A tryptophan on a β-strand marked the site, with a second tryptophan, a phenylalanine and several acidic side chains around it. This surface belonged to an autolysin from Actinomycetota, possibly a single domain of the protein, and facing it was a 69-residue minibinder that made contact through two helices. All structures and binding outcomes here were predicted by a model, and none was measured.

Target sequence: MATGWEKASDGKWYYFEGSGAMQSSRWLKQGTAWYYLSGSGAMQTGWLLTGGAWYWMDPESGMMATGWLENGGSWYYLDPSSGAMATGTAVIDGTRYIFDDSGACADFVDE

Starting binder: QYITLAEVKRILVEAMPGPPAKLRAFKRANPGASKAELRAFKQQLFAELAALYRRLYGRYYREQRELQQ

A model of the two together, with the target as the first chain:
Amino acid sequence: MATGWEKASDGKWYYFEGSGAMQSSRWLKQGTAWYYLSGSGAMQTGWLLTGGAWYWMDPESGMMATGWLENGGSWYYLDPSSGAMATGTAVIDGTRYIFDDSGACADFVDE
Amino acid sequence: QYITLAEVKRILVEAMPGPPAKLRAFKRANPGASKAELRAFKQQLFAELAALYRRLYGRYYREQRELQQ
């Protein structure tokens, strides 16, 4: 009976609780890291839309990213506590940054 | 010897104050700068920071693969 993380023959990671039950459609916390298991049970990587917010799940490890992210030629900010992608105006370390509706940051105000 | 994710994040956090500070210096030196000139300067600052980001994460990912060997 598999428990914990298993890499399946499809090359994707799945998580099984002690009962052997595959986890799906949920967040999983391990240590300080967060992971998301899709509806199929596969560990999510890349952009994830859930709960009304966007998240970036690290393509190599599957961990929820926080802080500044550079991807596809654009900058994003993922909330340090929730991981949710910023949109609109956010003050980060005393600087006001401006993010469009897709979360891309192309501007800041130095006041 | 191998860079950790925490170290990558720490280096990036320490670098993020640079672009706002450089913009403030640019504005002081160029009080008549147009909106287009300011936008171009901000874009250059973001591009420089992106190069650092990609170098740090590129190193991190390469070293993680080496640890798996």

Each variant was built on the best design so far, called the baseline, and compared with it.

The first change, p.Lys9Ile, replaced a lysine in the binder's first helix that hydrogen-bonded to target Thr66. By the model, the variant was less likely to bind. It could not be placed reliably on the target, so the loss of that bond, which an isoleucine side chain cannot make, was only a possible cause.

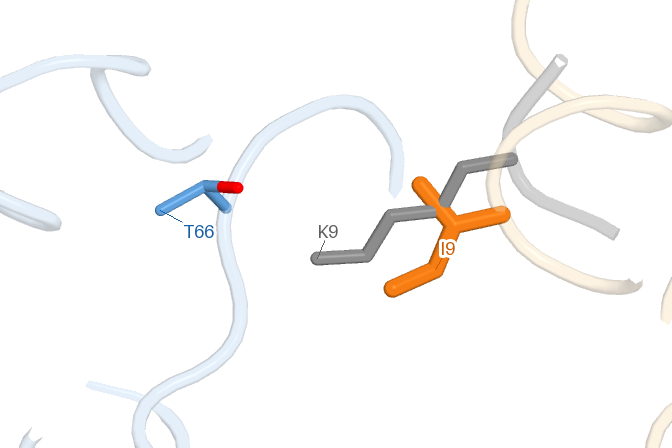
The p.Lys9Ile change beside target Thr66, with the old side chain in gray, the new one in orange and the target in blue. Only one of the repeated predictions is pictured each time, with dashes for its possible hydrogen bonds; some don't hold up in repeat predictions, and the text doesn't count them.

In the same helix, p.Pro20Gly removed a proline that rested against target Thr95. The model judged this variant more likely to bind, and it became the baseline. Gly20 only grazed target Thr95, Phe108 and Asp110, so new packing did not explain the gain. Perhaps breaking up the binder's rigid Pro19–Pro20 pair let the helix settle more comfortably.

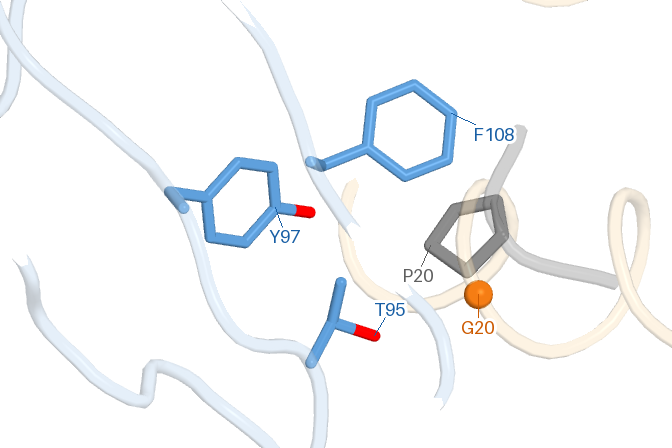
The p.Pro20Gly change with target Thr95, Tyr97 and Phe108.

A turn further along, p.Arg24Tyr replaced an arginine that lay against target Asp110. Binding was predicted to be more likely, and the change was carried forward. The tyrosine kept the contact and added a hydrogen bond to Asp110 involving the backbone, which may have steadied that edge in this pose.

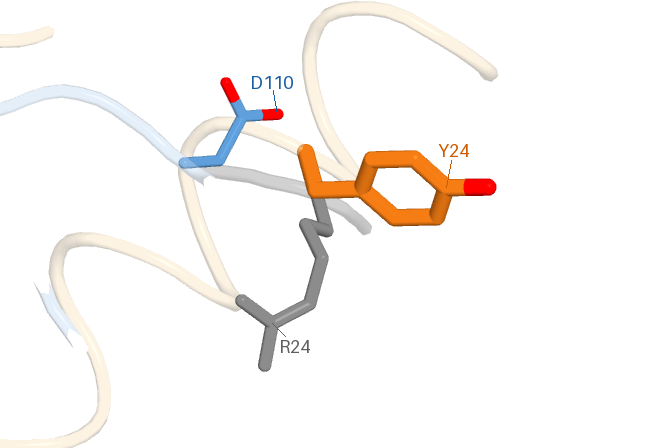
The p.Arg24Tyr change next to target Asp110.

In the second helix, p.Glu37Asp/p.Tyr53Arg altered a glutamate with no lasting target contact and a tyrosine that leaned on target Leu69, Glu70 and Trp75. The model rated the pair far less likely to bind. No dependable bound arrangement emerged, and this variant alone could not separate the effects of its two changes.

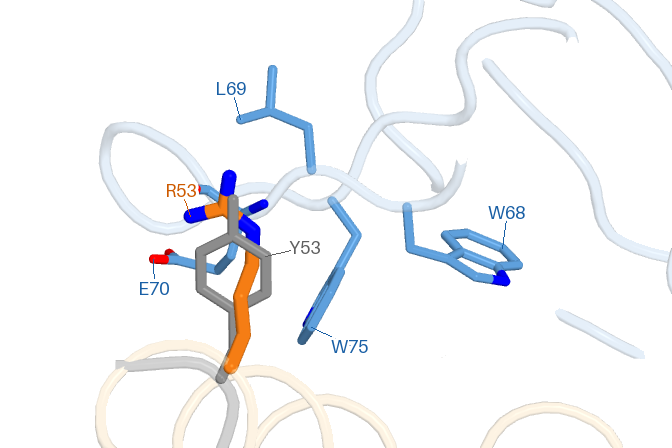
The p.Tyr53Arg change laid onto the earlier design's pose, with target Trp68, Leu69, Glu70 and Trp75.

With p.Leu49Gln/p.Arg54Glu, the binder exchanged a leucine touching target Trp75 and an arginine salt-bridged to target Glu70. Binding became far less likely in the prediction, and the binder's position was uncertain. A polar amide may have been a poor cover for the tryptophan ring, the new glutamate may have repelled Glu70, or both.

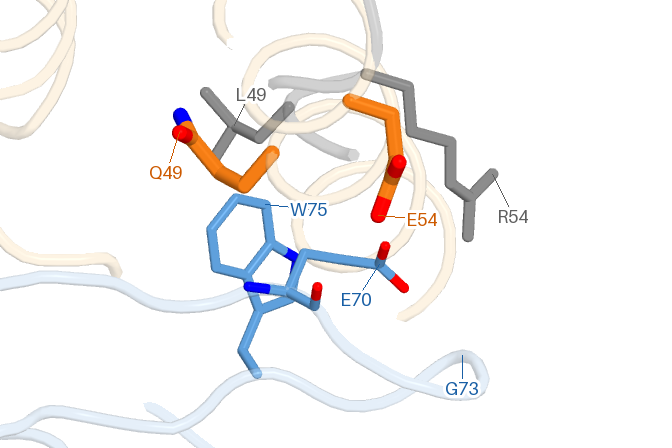
The p.Leu49Gln/p.Arg54Glu changes overlaid on the earlier pose, with target Glu70, Gly73 and Trp75.

Next, p.Tyr53Arg came alone, again replacing the ring that met target Leu69, Glu70 and Trp75. This variant was far less likely to bind, by the model, and had no reliable placement. The change was thus enough to account for the earlier double variant's drop. This baseline apparently depended on the tyrosine's broad packing surface.

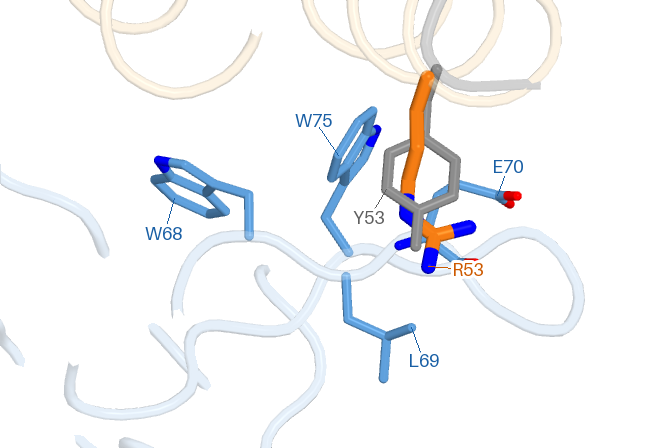
The single p.Tyr53Arg change on the earlier pose, beside target Trp68, Leu69, Glu70 and Trp75.

The reversal p.Gly20Pro put proline back where glycine skimmed target Thr95, Phe108 and Asp110. The model found it less likely to bind. Pro20 regained its hold on Thr95, but binder Pro17 came away from target Asp93. That fitted the idea that consecutive prolines constrained this stretch awkwardly.

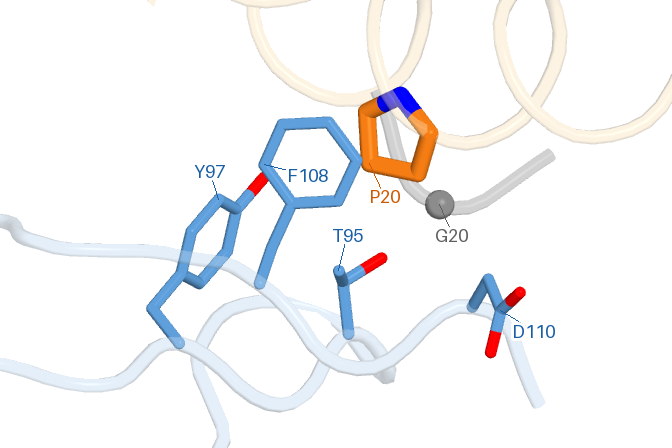
The p.Gly20Pro change among target Thr95, Tyr97, Phe108 and Asp110.

In p.Pro19Leu/p.Gly20Pro, the same reversal was joined by replacement of the neighboring proline, which sat against target Phe108. This variant was predicted to be far more likely to bind and became the baseline.

Leu19 and Pro20 both packed against Phe108, and Pro20 also met Thr95. The binder shifted: its Lys9 left target Thr66 for a salt bridge and hydrogen bond with target Glu70, which binder Leu12 now touched too, while links to target Tyr97 and Asp93 were lost. Since restoring Pro20 alone had hurt, Leu19 made the difference in this pairing. It probably offered the phenylalanine a more adaptable hydrophobic partner while avoiding back-to-back prolines.

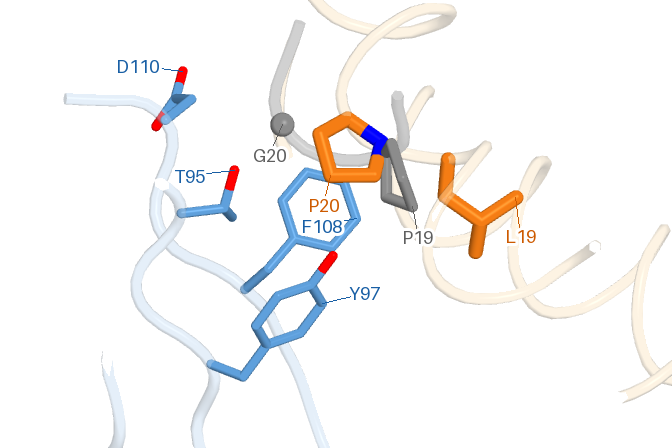
The p.Pro19Leu/p.Gly20Pro changes with target Thr95, Tyr97, Phe108 and Asp110.

Back in the second helix, p.Leu45Pro replaced a leucine that only brushed target Phe108. The model considered the result far less likely to bind. Pro45 made no persistent target contact, and binder Tyr53 lost touch with target Gly72. Proline cannot donate a helical backbone hydrogen bond, but losing the leucine's own fit within the binder may also have mattered.

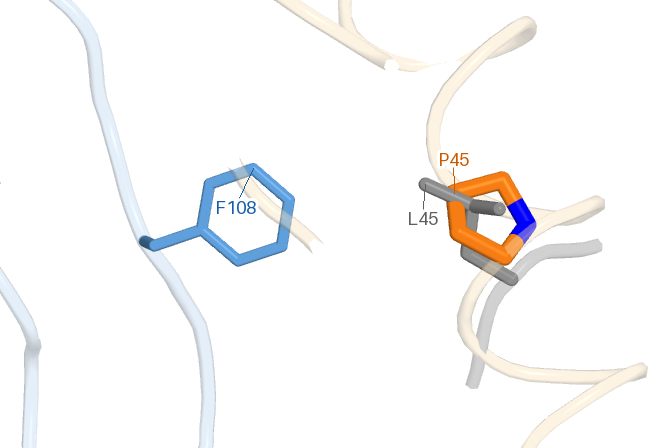
The p.Leu45Pro change near target Phe108.

The change p.Val13Leu lengthened a first-helix side chain nestled against target Trp68 and Leu69. By the model, it left the design far less likely to bind. Leu13 kept only the Trp68 contact, and binder Lys9 and Tyr57 lost their polar links to target Glu70. The extra bulk may have nudged the helix off a closely fitted spot.

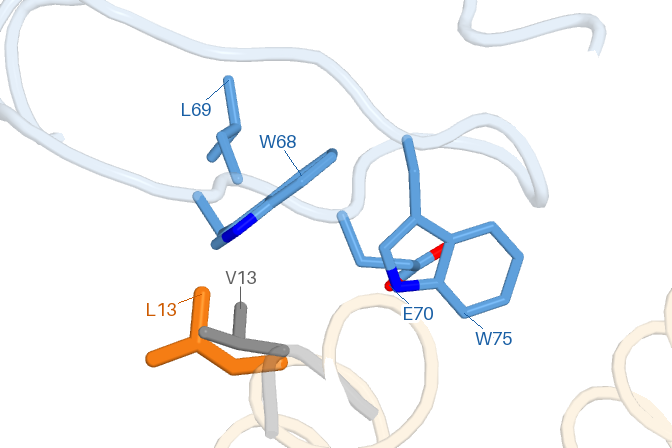
The p.Val13Leu change with target Trp68, Leu69, Glu70 and Trp75.

Then came p.Tyr24Arg/p.Tyr53Arg. In the shifted pose, binder Tyr24 had no stable target contact, and Tyr53 lay over target Glu70, Gly72 and Gly73. The variant came out more likely to bind in the model, and both changes entered the baseline.

Arg24 formed a salt bridge with target Asp110. Arg53 formed one with Glu70 and packed along Gly73 and Trp75, while binder Lys9 let go of Glu70 and Leu23 left Asp110. Both arginines suited their acidic neighbors, though neither could be credited alone. The shift in pose had plausibly made position 53 hospitable to a change that was very costly before.

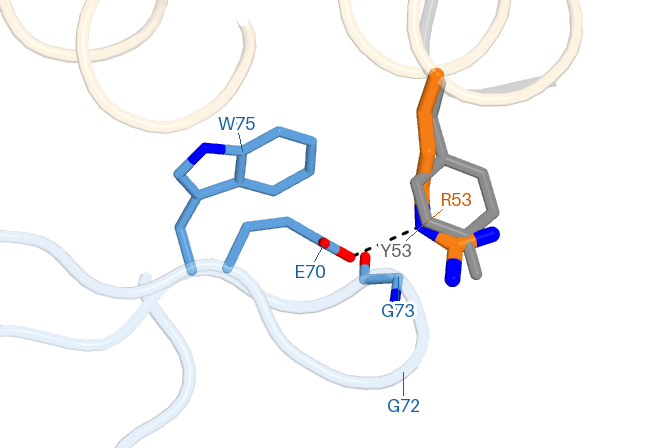
The p.Tyr53Arg change with target Glu70, Gly72, Gly73 and Trp75.

The pair p.Met16Leu/p.Phe46Leu involved both helices. The methionine reached across target Trp68, Trp75, Tyr97 and Cys105, and the phenylalanine covered target Asp107 and Phe108. The prediction made this variant far less likely to bind. Leu16 no longer reached Tyr97 and Leu46 scarcely met Phe108, although binder Lys9 and Tyr57 bonded to target Glu70 again. Thinner hydrophobic packing at one or both positions was the probable cause.

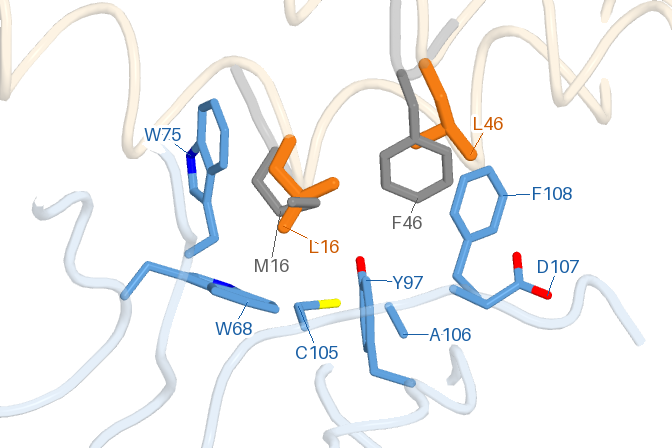
The p.Met16Leu/p.Phe46Leu changes with target Trp68, Trp75, Tyr97, Cys105, Asp107 and Phe108.

On its own, p.Phe46Trp enlarged the ring that lay on target Asp107 and Phe108. Binding was less likely, according to the model. Trp46 touched target Cys105 and Phe108, while binder Met16 lost Cys105, and Leu12 and Arg53 each lost an interaction with target Trp75. Despite gains at target Glu70 and Tyr97, the larger ring seemed to unsettle the surrounding fit.

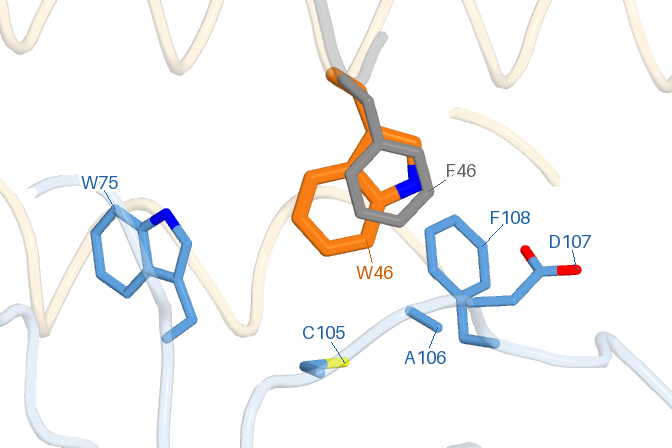
The p.Phe46Trp change with target Trp75, Cys105, Asp107 and Phe108.

With p.Leu45Tyr, an aromatic ring replaced the leucine at the fringe of target Phe108. The model put this variant down as far less likely to bind. Tyr45 found no steady partner on the target, binder Phe46 lost Phe108, and Arg53 slid from target Trp75 toward Gly72. Two very different replacements had now hurt, suggesting that Leu45 helped position the residues that did make contact.

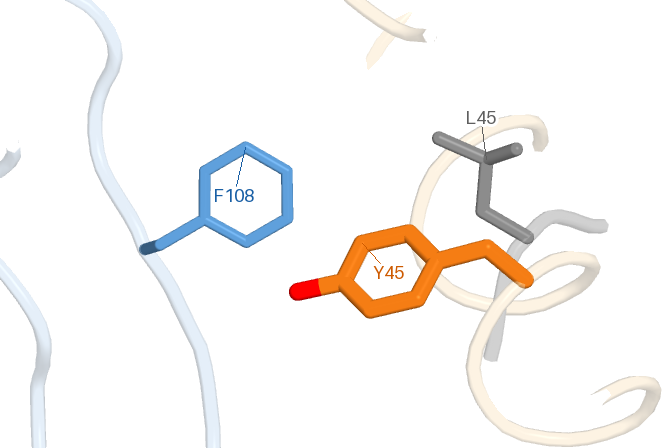
The p.Leu45Tyr change beside target Phe108.

In p.Met16Trp/p.Lys42Arg, the methionine among the target's aromatic rings changed along with a lysine that salt-bridged target Asp107 and hydrogen-bonded to the backbone of Phe108. This combination was predicted to be less likely to bind. Arg42 preserved the lysine's contacts, and Trp16 traded target Cys105 for Asp107. Binder Leu12 lost its backbone hydrogen bond to target Trp75, and Arg24 its bridge to Asp110, though Lys9 and Leu23 regained contacts. Crowding at position 16 was plausible, but the changes were not tested apart.

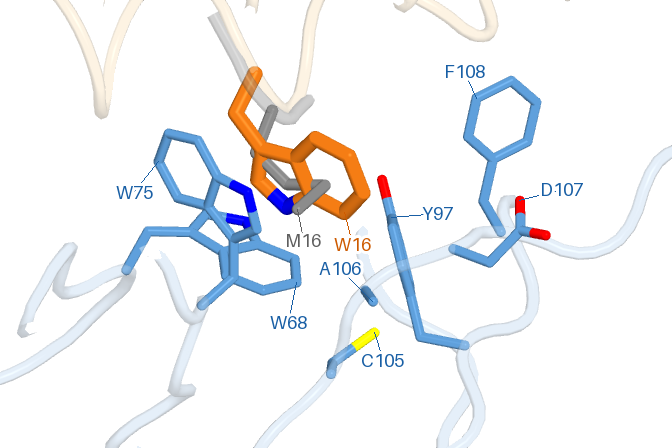
The p.Met16Trp change with target Trp68, Trp75, Tyr97, Cys105 and Asp107.

The change p.Pro17Ala replaced a first-helix proline resting on target Trp68. By the model, the variant was about as likely to bind, and the baseline stayed. Ala17 made no regular contact, binder Leu12 lost some of its interactions, and Val13 moved from target Leu69 to Trp75. The proline's contact appeared dispensable.

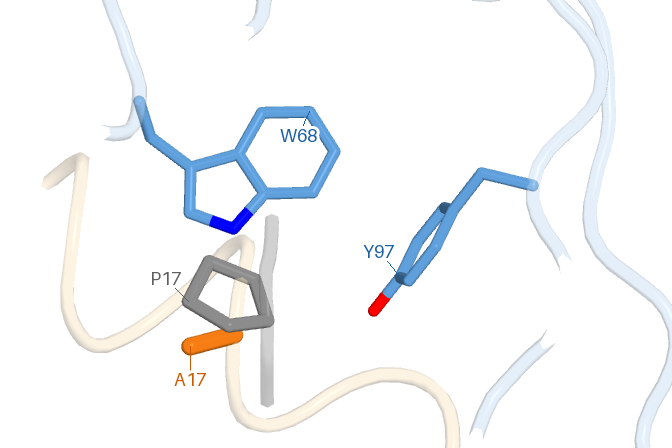
The p.Pro17Ala change with target Trp68 and Tyr97.

In the same helix, p.Val13Pro/p.Ala21Glu altered the valine on target Trp68 and Leu69 and an alanine with no consistent target contact. The model found binding about equally likely, and neither change was kept. Pro13 retained the valine's contacts, and Glu21 stayed off the target. Set beside the leucine result, this suggested that compactness mattered at position 13.

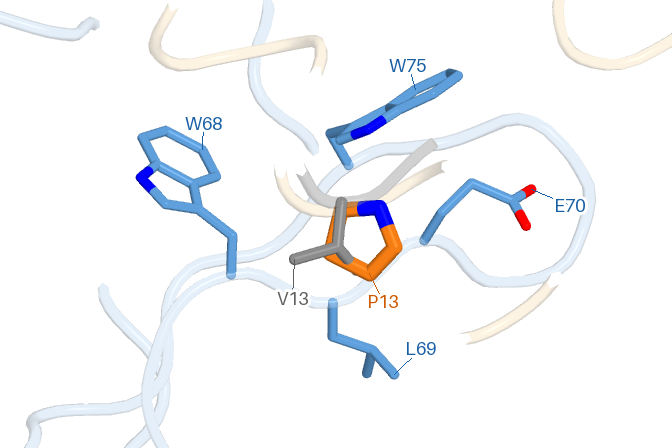
The p.Val13Pro change with target Trp68, Leu69, Glu70 and Trp75.

In the second helix, p.Leu49Gly replaced the leucine lying against target Trp75. That made binding far less likely in the model. Gly49 hardly reached the ring, and binder Leu12 and Arg53 also stopped packing against it. Lost hydrophobic cover was a likely reason, consistent with the earlier variant carrying glutamine here, and glycine may have loosened the helix as well.

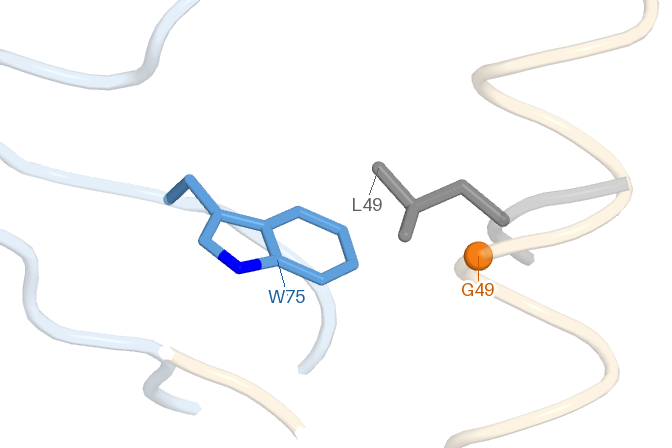
The p.Leu49Gly change beside target Trp75.

The best design overall was the baseline established by p.Tyr24Arg/p.Tyr53Arg. By the model, it was far more likely to bind than the starting binder, and its interface was predicted with confidence. Positions 20 and 24 had returned to their original residues, leaving p.Pro19Leu/p.Tyr53Arg as the net difference.

Final binder: QYITLAEVKRILVEAMPGLPAKLRAFKRANPGASKAELRAFKQQLFAELAALRRRLYGRYYREQRELQQ

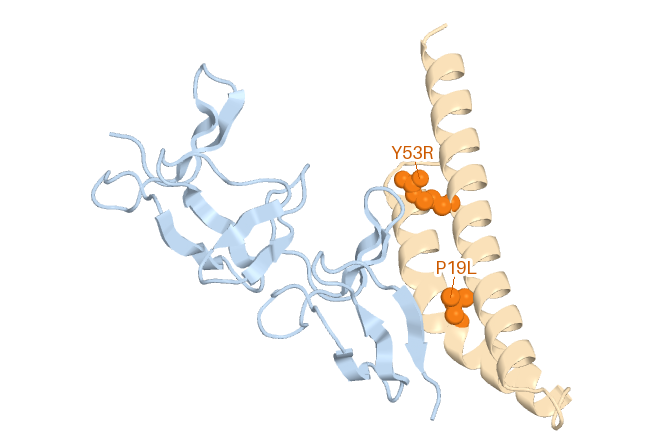
The final complex, with the target in pale blue, the binder in pale orange and the side chains that differ from the start as orange spheres.

The predictions favored a binder that covered this target's aromatic residues with closely sized hydrophobic side chains. Binder Leu12 and Leu49 lay on target Trp75, and a flexible Met16 spanned target Trp68, Trp75, Tyr97 and Cys105. A compact residue at binder position 13 fitted against target Trp68 and Leu69. Binder Leu19, Pro20, Leu23 and Phe46 gathered around target Phe108, apparently supported by Leu45. Around this core, the favored design met the target's acids with positive charges: binder Arg53 at Glu70, Lys42 at Asp107, and Arg24 and Lys27 at Asp110.

The predictions disfavored adjacent prolines at binder positions 19 and 20, extra bulk at 13 or 46, proline or tyrosine at 45, and loss of the leucine at 49. Paired changes that replaced Met16 also fared poorly. The preference at position 53 appeared to depend on the pose, with tyrosine favored at first and arginine accepted once the binder had shifted and Arg24 came with it.